The target is a rubredoxin-like domain-containing protein from the Terrabacteria group.

Target sequence: MIWKCTVCGYMHQGDELLQKCPKCGAPAEKFTLLSEEDAKKVISSERTNDIHMELAALSMKIIALCEEGIELNLDPPCVALFKNAKEEARIIKQRSKAEIAGHIGKGKW

Starting minibinder sequence: GAAEREAAQRALIERRAYGVRALLDLDDDDALPGESPAARRRRQRRMLAELMEALENRYLRKGYSPAAIRLFERLFGELERAIDNQ

In silico complex, binder last:
């Protein structure tokens, strides 16, 4: 079961209701029990959301390397590769951003 | 042991702060067409607030140490200031 504090959104997973919210101090009556459907969305989305955050981080590292390679300017084939790879990484980052934004709106968070 | 678990918690929080920084577009010019600087900051703040709430709730639920939670708050507070200082 997942209990959600209606004041601050803290989620407690367990069979017992807390006497007060450990995040904001709200009393037990401020907690609501999530439906089984909503609880599944929260739990099952955790790893997918983490993967998107990791992809965004890795994409920024790729972008930074490509920018350095472009500046070094060794030869046109390398510069062309770095420009293409930079744009591909940017697209990955933006797609993961869009997925995360959509998950927030659907309770997959 | 406990020290190893806390070190892992802190390392994860650092990685997540870096990933969230990327999602906020703080290190690039990936602005929406026609978006004013003020509108960009509002969009970034809204996304950061949602991510902070979700991630802090998750780490508290998973029993992360008080030191790890303080690190989370410090690093994500730095993201809030980075938005303001654009």
């Amino acid at each position: 079961m997942i209990w959600k504090c209606t004041v601050c959104g803290y989620m407690h997973q367990g069979d017992e209701l807390l006497q007060k919210c450990p995040k904001c101090g709200a009393p037990a009556e401020k907690f609501t029990l999530l439906s089984e459907e909503d609880a599944k969305k929260v739990i099952s989305s955790e790893r997918t959301n983490d993967i998107h955050m990791e992809l965004a981080a890795l994409s920024m590292k790729i972008i930074a390397l490509c920018e350095e390679g472009i500046e070094l300017n060794l030869d046109p084939p390398c510069v062309a590769l770095f420009k293409n790879a930079k744009e591909e990484a940017r697209i990955i980052k933006q797609r993961s951003k869009a997925e995360i934004a959509g998950h927030i709106g659907k309770g997959k968070w | 042991g406990a020290a190893e678990r806390e070190a892992a918690q802190r390392a994860l929080i650092e990685r997540r702060a870096y990933g969230v920084r990327a999602l906020l577009d703080l290190d690039d010019d990936d602005a929406l067409p026609g978006e004013s600087p003020a509108a960009r900051r509002r969009r970034q703040r809204r996304m950061l607030a949602e991510l902070m709430e979700a991630l802090e709730n998750r780490y508290l639920r998973k029993g992360y140490s008080p030191a790890a939670i303080r690190l989370f708050e410090r690093l994500f507070g730095e993201l809030e200031r980075a938005i303001d200082n654009q």

All structures and binding outcomes described here were computed, and none was measured.

The first design changed the binder's aspartate 25 to asparagine, and this variant was predicted to bind the target about as well as the start. From its loop, Asp25 had formed salt bridges with the target's Lys93 and Lys97 and a hydrogen bond with Gln94. The neutral Asn25 only grazed them, while binder Leu23 gained a backbone hydrogen bond to target Lys97. The salt bridges were apparently worth little, as is common for exposed charge pairs. The start remained the working design.

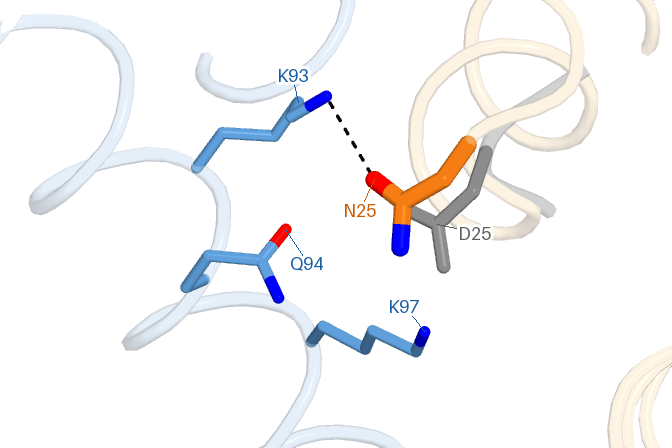
Aspartate 25 to asparagine, with the old side chain gray, the new one orange, and target Lys93, Gln94 and Lys97 blue. Dashes in these pictures mark polar contacts in a single prediction; the discussion ignores those that don't recur across predictions.

For aspartate 25 to asparagine together with leucine 51 to histidine, the predicted binding outlook was negative. Asn25 now hydrogen-bonded to target Lys93. In the binder's second helix, His51 still lay against target Trp109, but nearby Leu55 lost target Met53. Since the asparagine alone had been neutral, the likelier cause was placing a polar ring in a hydrophobic contact.

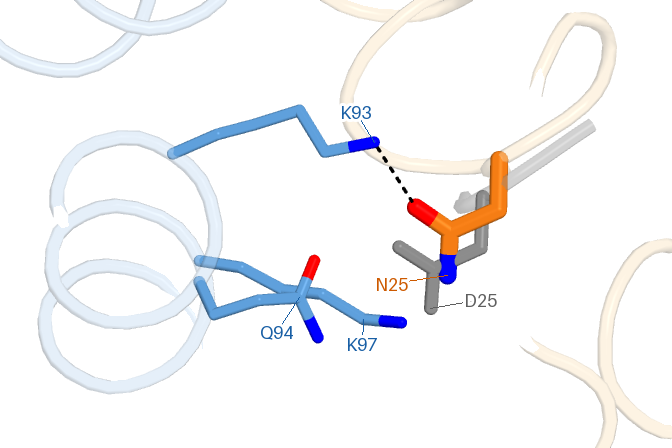
Aspartate 25 to asparagine, beside target Lys93, Gln94 and Lys97.

Changing alanine 22 to tyrosine, aspartate 30 to tryptophan and lysine 62 to asparagine destabilized the modelled complex. In the first helix, Tyr22 kept the alanine's contacts with target Ala56 and Met60 and also reached Ala57. However, Trp30 traded a salt bridge with target Arg90 for contact with Gln94, and Asn62 lost the bridge to target Glu46. Either added bulk or lost charge pairing could have been responsible.

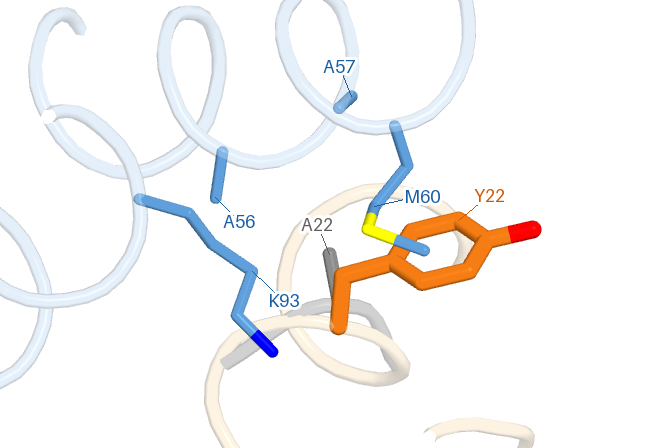
Alanine 22 to tyrosine, among target Ala56, Ala57, Met60 and Lys93.

When aspartate 25 to threonine and arginine 43 to alanine were introduced into the working design, predicted binding was essentially unchanged. Thr25 gave up the aspartate's polar contacts, while Ala43 removed a positive charge that had sat close to target Lys97. A loss and a relief may have cancelled, or neither may have mattered much. The swaps were not kept.

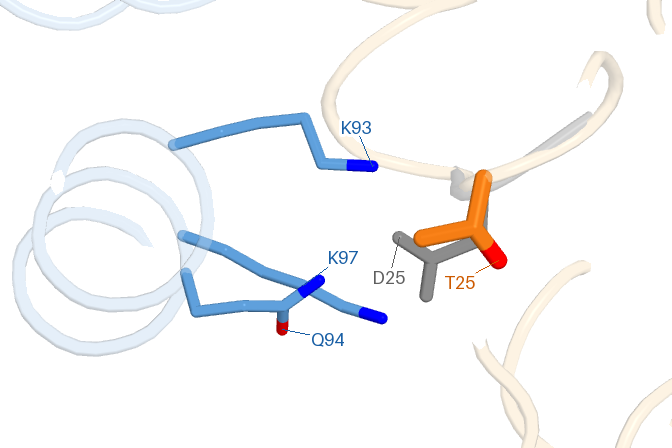
Aspartate 25 to threonine, near target Lys93, Gln94 and Lys97.

Modelled next were methionine 47 to phenylalanine and leucine 55 to tyrosine, which appeared to enhance binding. Phe47, in the second helix, retained contact with target Lys97 and Ala101 and added Ile100, a largely nonpolar surface that plausibly suits an aromatic ring. Position 55 shifted from target Met53 to Trp109, and the binder's Val20 and Leu23 closed in on that methionine. The credit could not be divided here, and both swaps entered the working design.

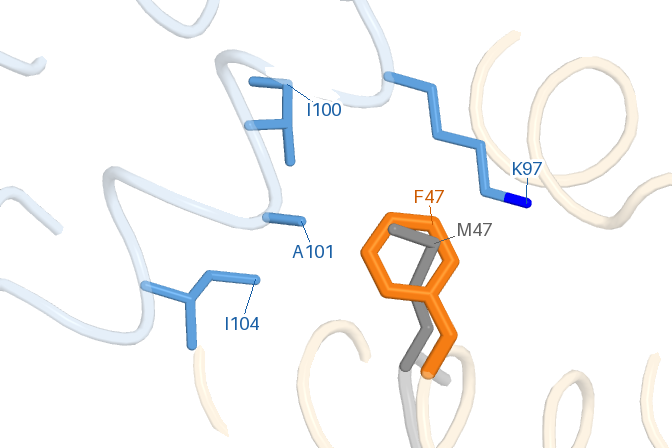
Methionine 47 to phenylalanine, against target Lys97, Ile100, Ala101 and Ile104.

With leucine 23 to tryptophan and aspartate 30 to serine, the binder was predicted to bind far less tightly. Trp23 left target Ala56 and spread over Ile100 and Ala101, while binder Phe47 lost target Lys97, suggesting that the rings competed for space. In the loop, Ser30 also surrendered salt bridges with target Arg90 and Lys93, so crowding may not have been the whole story.

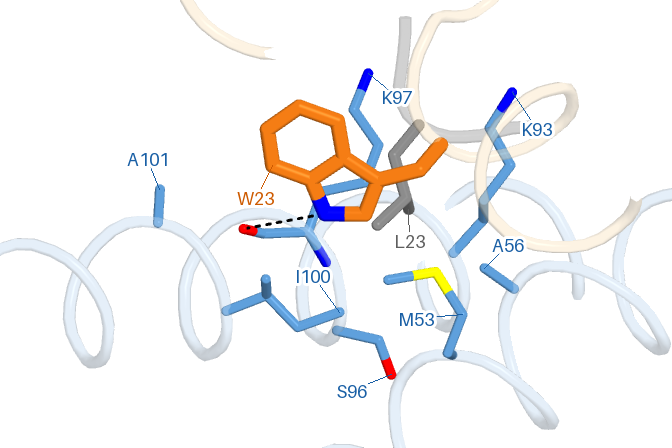
Leucine 23 to tryptophan, with target residues including Met53, Ala56, Lys97, Ile100 and Ala101.

The aspartate 25 to serine variant was predicted to bind better and became the working design. Ser25 hydrogen-bonded to target Lys93 in place of the aspartate's links to Gln94 and Lys97. Around it, binder Leu23 reached target Ile100, binder Asp28 met target Met60, and binder Asp30 switched from target Arg90 to Lys97. The small hydroxyl side chain may have let the loop settle more closely.

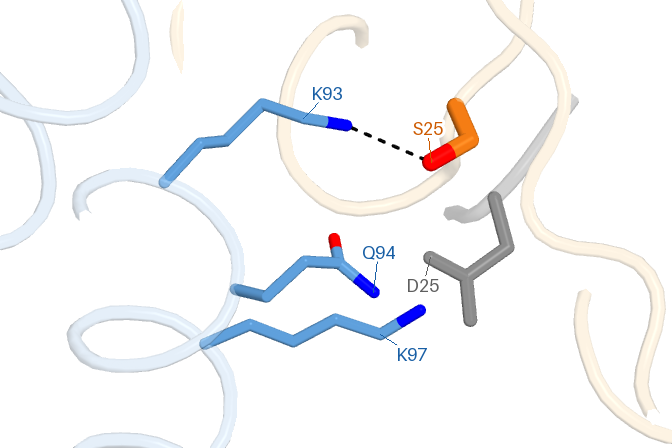
Aspartate 25 to serine, facing target Lys93, Gln94 and Lys97.

For arginine 16 to histidine, tyrosine 18 to proline and tyrosine 55 to asparagine, the computed binding outlook was strongly negative. His16 lacked the arginine's salt bridges with target Asp50 and Glu54, Pro18 lost most of the tyrosine's contact with target Ala57 and Lys61, and Asn55 no longer reached target Met53. Proline cannot donate a backbone hydrogen bond, so it may also have disturbed the first helix.

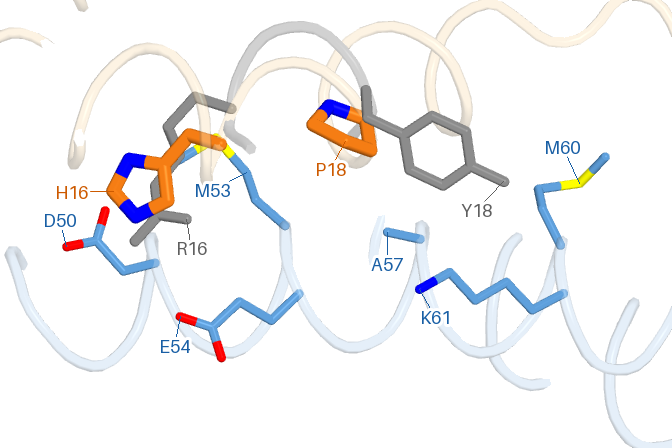
Arginine 16 to histidine and tyrosine 18 to proline, with target Asp50, Met53, Glu54, Ala57, Met60 and Lys61.

Returning tyrosine 55 to leucine destabilized the predicted complex, so the tyrosine stayed. Both side chains touched target Met53 and Trp109, but with leucine the binder's Val20 and Leu23 lost that methionine, and Leu23 also lost target Ile100. In this setting, the larger ring seemed to help indirectly, by supporting the packing of the first helix.

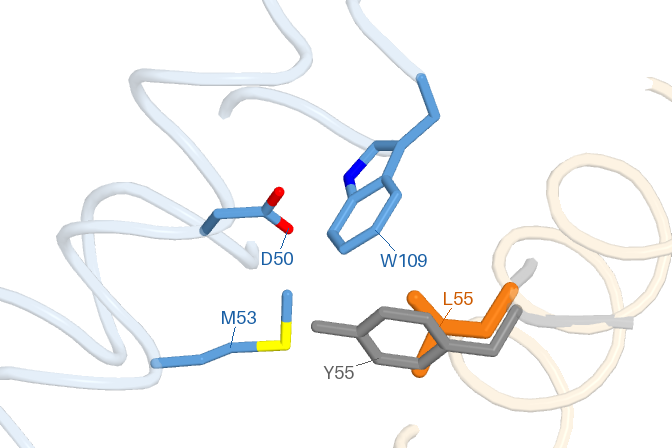
Tyrosine 55 to leucine, beside target Asp50, Met53 and Trp109.

When serine 25 to glycine, glutamate 53 to aspartate and tyrosine 55 to leucine were introduced, predicted binding was weakened. Gly25 lost the hydrogen bond to target Lys93, while binder Asp53 preserved a salt bridge with target Lys23. The packing losses seen with Leu55 alone recurred, so that swap could have been enough to explain the result.

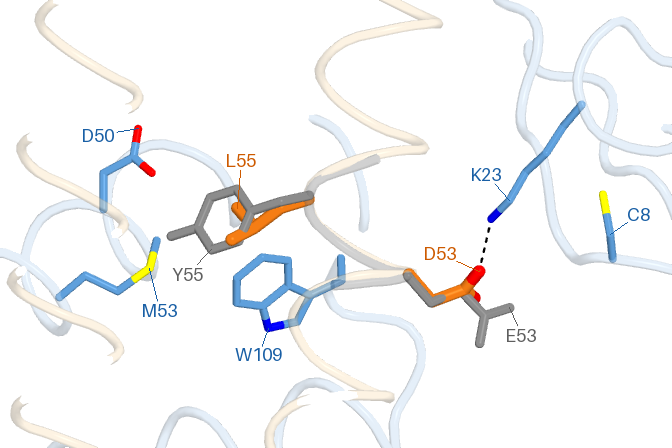
Tyrosine 55 to leucine and glutamate 53 to aspartate, with target Cys8, Lys23, Asp50, Met53 and Trp109.

Alanine 54 to isoleucine was modelled alone and appeared to impair binding. Ala54 had rested against target Trp109, and the isoleucine added target Ile104. Yet binder Arg16 lost its packing against target Asp50 and Met53 and its bridge to Glu54, pairing with Glu46 instead. A branched side chain here probably shifted the binder, costing more elsewhere than it gained locally.

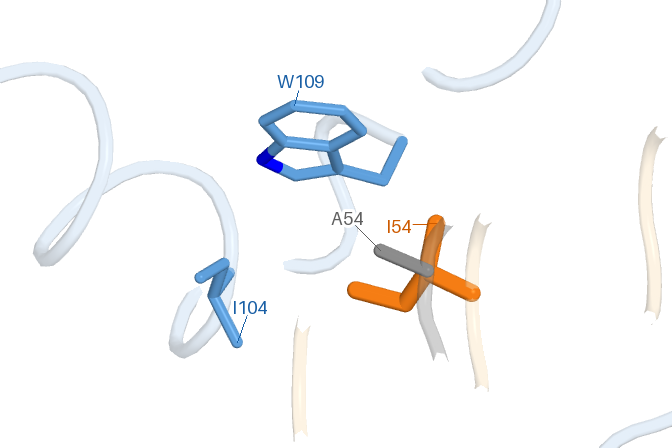
Alanine 54 to isoleucine, next to target Ile104 and Trp109.

With arginine 16 to asparagine, tyrosine 18 to alanine and tyrosine 55 to leucine, the binder was predicted to bind more tightly, and all three swaps joined the working design. Asn16 replaced the arginine's salt bridges with a hydrogen bond to target Asp50 and stayed against Met53. Ala18 merely brushed target Ala57, and Leu55 kept target Met53 and Trp109. Because Leu55 alone had hurt, the gain presumably involved position 16, position 18 or both. The contacts, mostly losses, do not explain it.

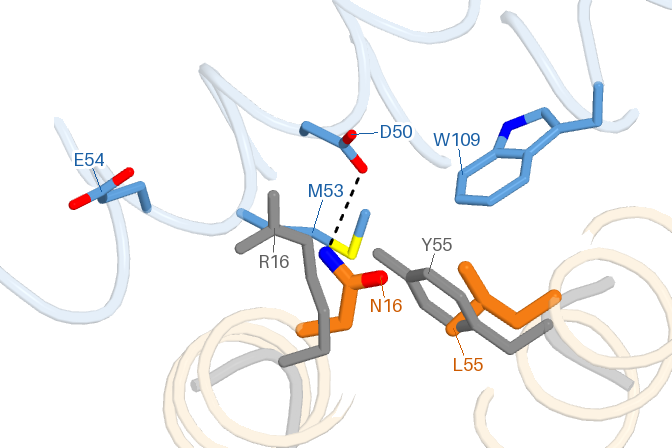
Arginine 16 to asparagine and tyrosine 55 to leucine, with target Asp50, Met53, Glu54 and Trp109.

The variant combining aspartate 28 to leucine, leucine 55 to isoleucine and arginine 58 to isoleucine was predicted to bind far worse. Leu28 and Ile58 found nonpolar contacts but forfeited salt bridges with target Lys93 and Asp50, respectively, and Ile55 lost target Met53. Binder Glu56 and Asn57 also lost their respective links to target Lys23 and the Gly9 backbone. Hydrophobic contact seemed a poor substitute for this polar network.

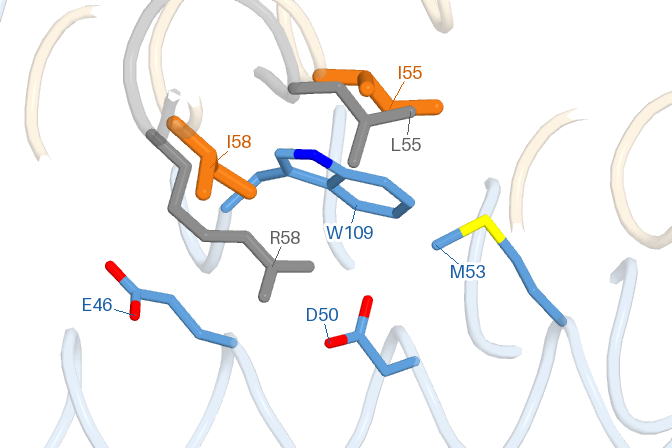
Arginine 58 to isoleucine and leucine 55 to isoleucine, with target Glu46, Asp50, Met53 and Trp109.

For leucine 12 to tyrosine with alanine 54 to tyrosine, the predicted binding outlook was sharply negative. Tyr12 hydrogen-bonded to target Asp50, while binder Asn16 lost both that aspartate and target Met53. Tyr54 touched target Ile104 and Trp109, as the isoleucine had, again suggesting that bulk here dislodges the first helix.

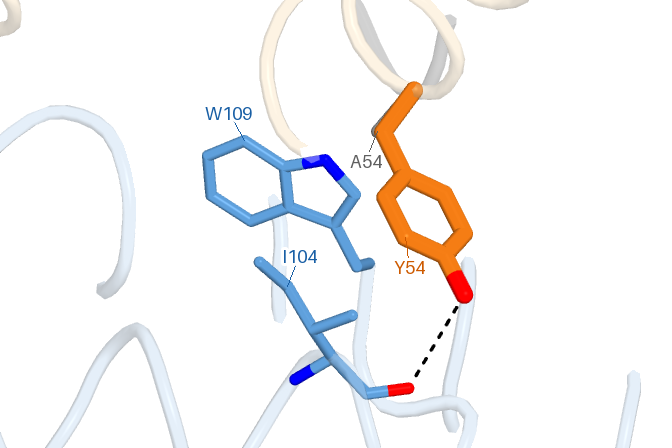
Alanine 54 to tyrosine, beside target Ile104 and Trp109.

Pairing alanine 54 to tyrosine with arginine 58 to glutamate greatly destabilized the modelled complex. Tyr54 moved from target Trp109 to Asn49, and the binder's Leu51 and Leu55 lost that tryptophan too. Where Arg58 had bridged to target Asp50, Glu58 placed a negative charge beside both Asp50 and Glu46, probably adding repulsion to poor fit.

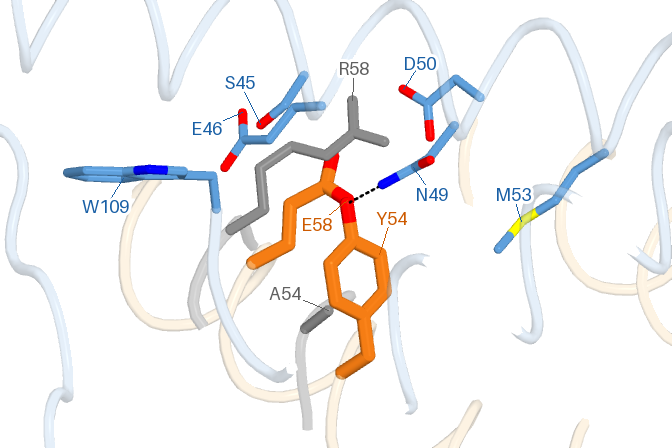
Arginine 58 to glutamate and alanine 54 to tyrosine, with target residues including Glu46, Asn49, Asp50 and Trp109.

When glycine 19 to phenylalanine, arginine 43 to glutamate and alanine 54 to methionine were introduced, predicted binding was greatly weakened. Gly19 had only skimmed the target helix, whereas Phe19 pressed against its Met53, Glu54 and Ala57, and binder Asn16 lost its hydrogen bond to target Asp50. Glu43 made no lasting contact, and Met54 stayed on target Trp109. Enlarging the small residues at 19 and 54 was the likeliest problem.

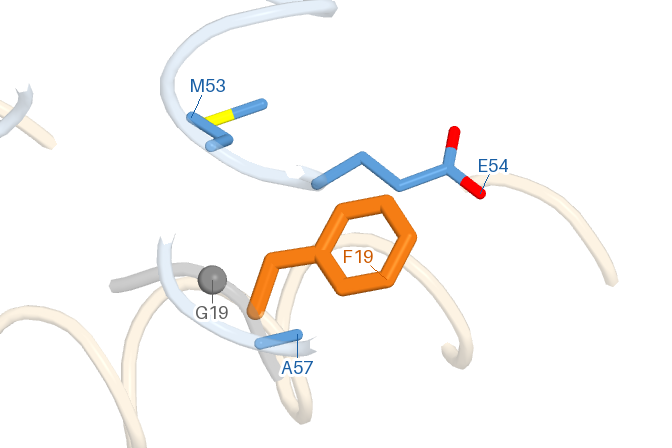
Glycine 19 to phenylalanine, against target Met53, Glu54 and Ala57.

Alanine 7 to glutamate, glycine 19 to leucine and glutamate 53 to aspartate were modelled together and appeared to impair binding. Glu7 lay away from the interface, and binder Asp53 formed a salt bridge with target Lys23. Leu19 met target Met53 and Glu54, but the hydrogen bonds from binder Asn16 and the Ala22 backbone were lost, as they had been with Phe19. A large side chain here may hold the helices apart.

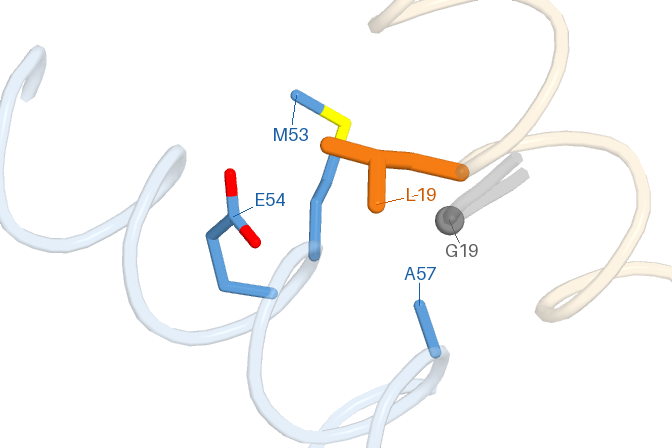
Glycine 19 to leucine, against target Met53, Glu54 and Ala57.

The best design overall, predicted to bind far better than the start, carried arginine 16 to asparagine, tyrosine 18 to alanine, aspartate 25 to serine and methionine 47 to phenylalanine, with position 55 back at leucine.

Final sequence: GAAEREAAQRALIERNAAGVRALLSLDDDDALPGESPAARRRRQRRFLAELMEALENRYLRKGYSPAAIRLFERLFGELERAIDNQ

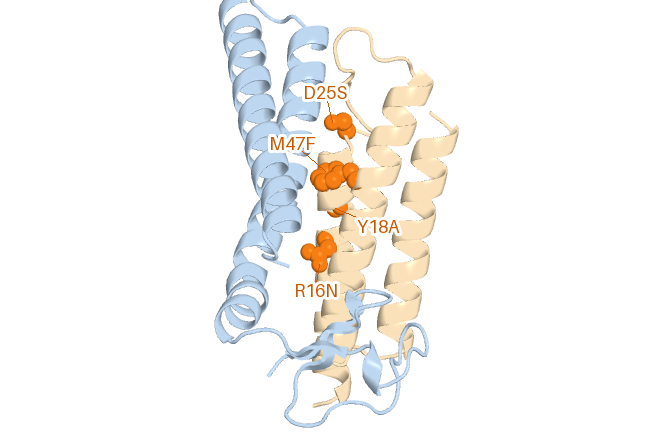
The final complex, with the target pale blue, the binder pale orange and the side chains that differ from the start as orange spheres.

The predictions favor a hydrophobic center, with binder Leu23 and Phe47 around target Lys97 and Ile100, and binder Leu51, Ala54 and Leu55 against target Trp109. Tyrosine at 55 beat leucine in the only direct comparison, although it was not tried alongside Asn16 and Ala18. Around that center, they favor compact polar side chains, with Asn16 facing target Asp50 and Ser25 facing target Lys93. They also favor keeping complementary charges: binder Asp28 and Asp30 near target Lys93 and Lys97, and binder Arg58, Arg61 and Lys62 at the target's acidic Glu46 and Asp50 patch.

Enlarging Ala54 is the clearest thing to avoid. On the less direct evidence of combined swaps, the predictions also disfavor bulk at binder position 19, tryptophan at 23, histidine at 51, proline in the first helix and loss of the positive charge at 58.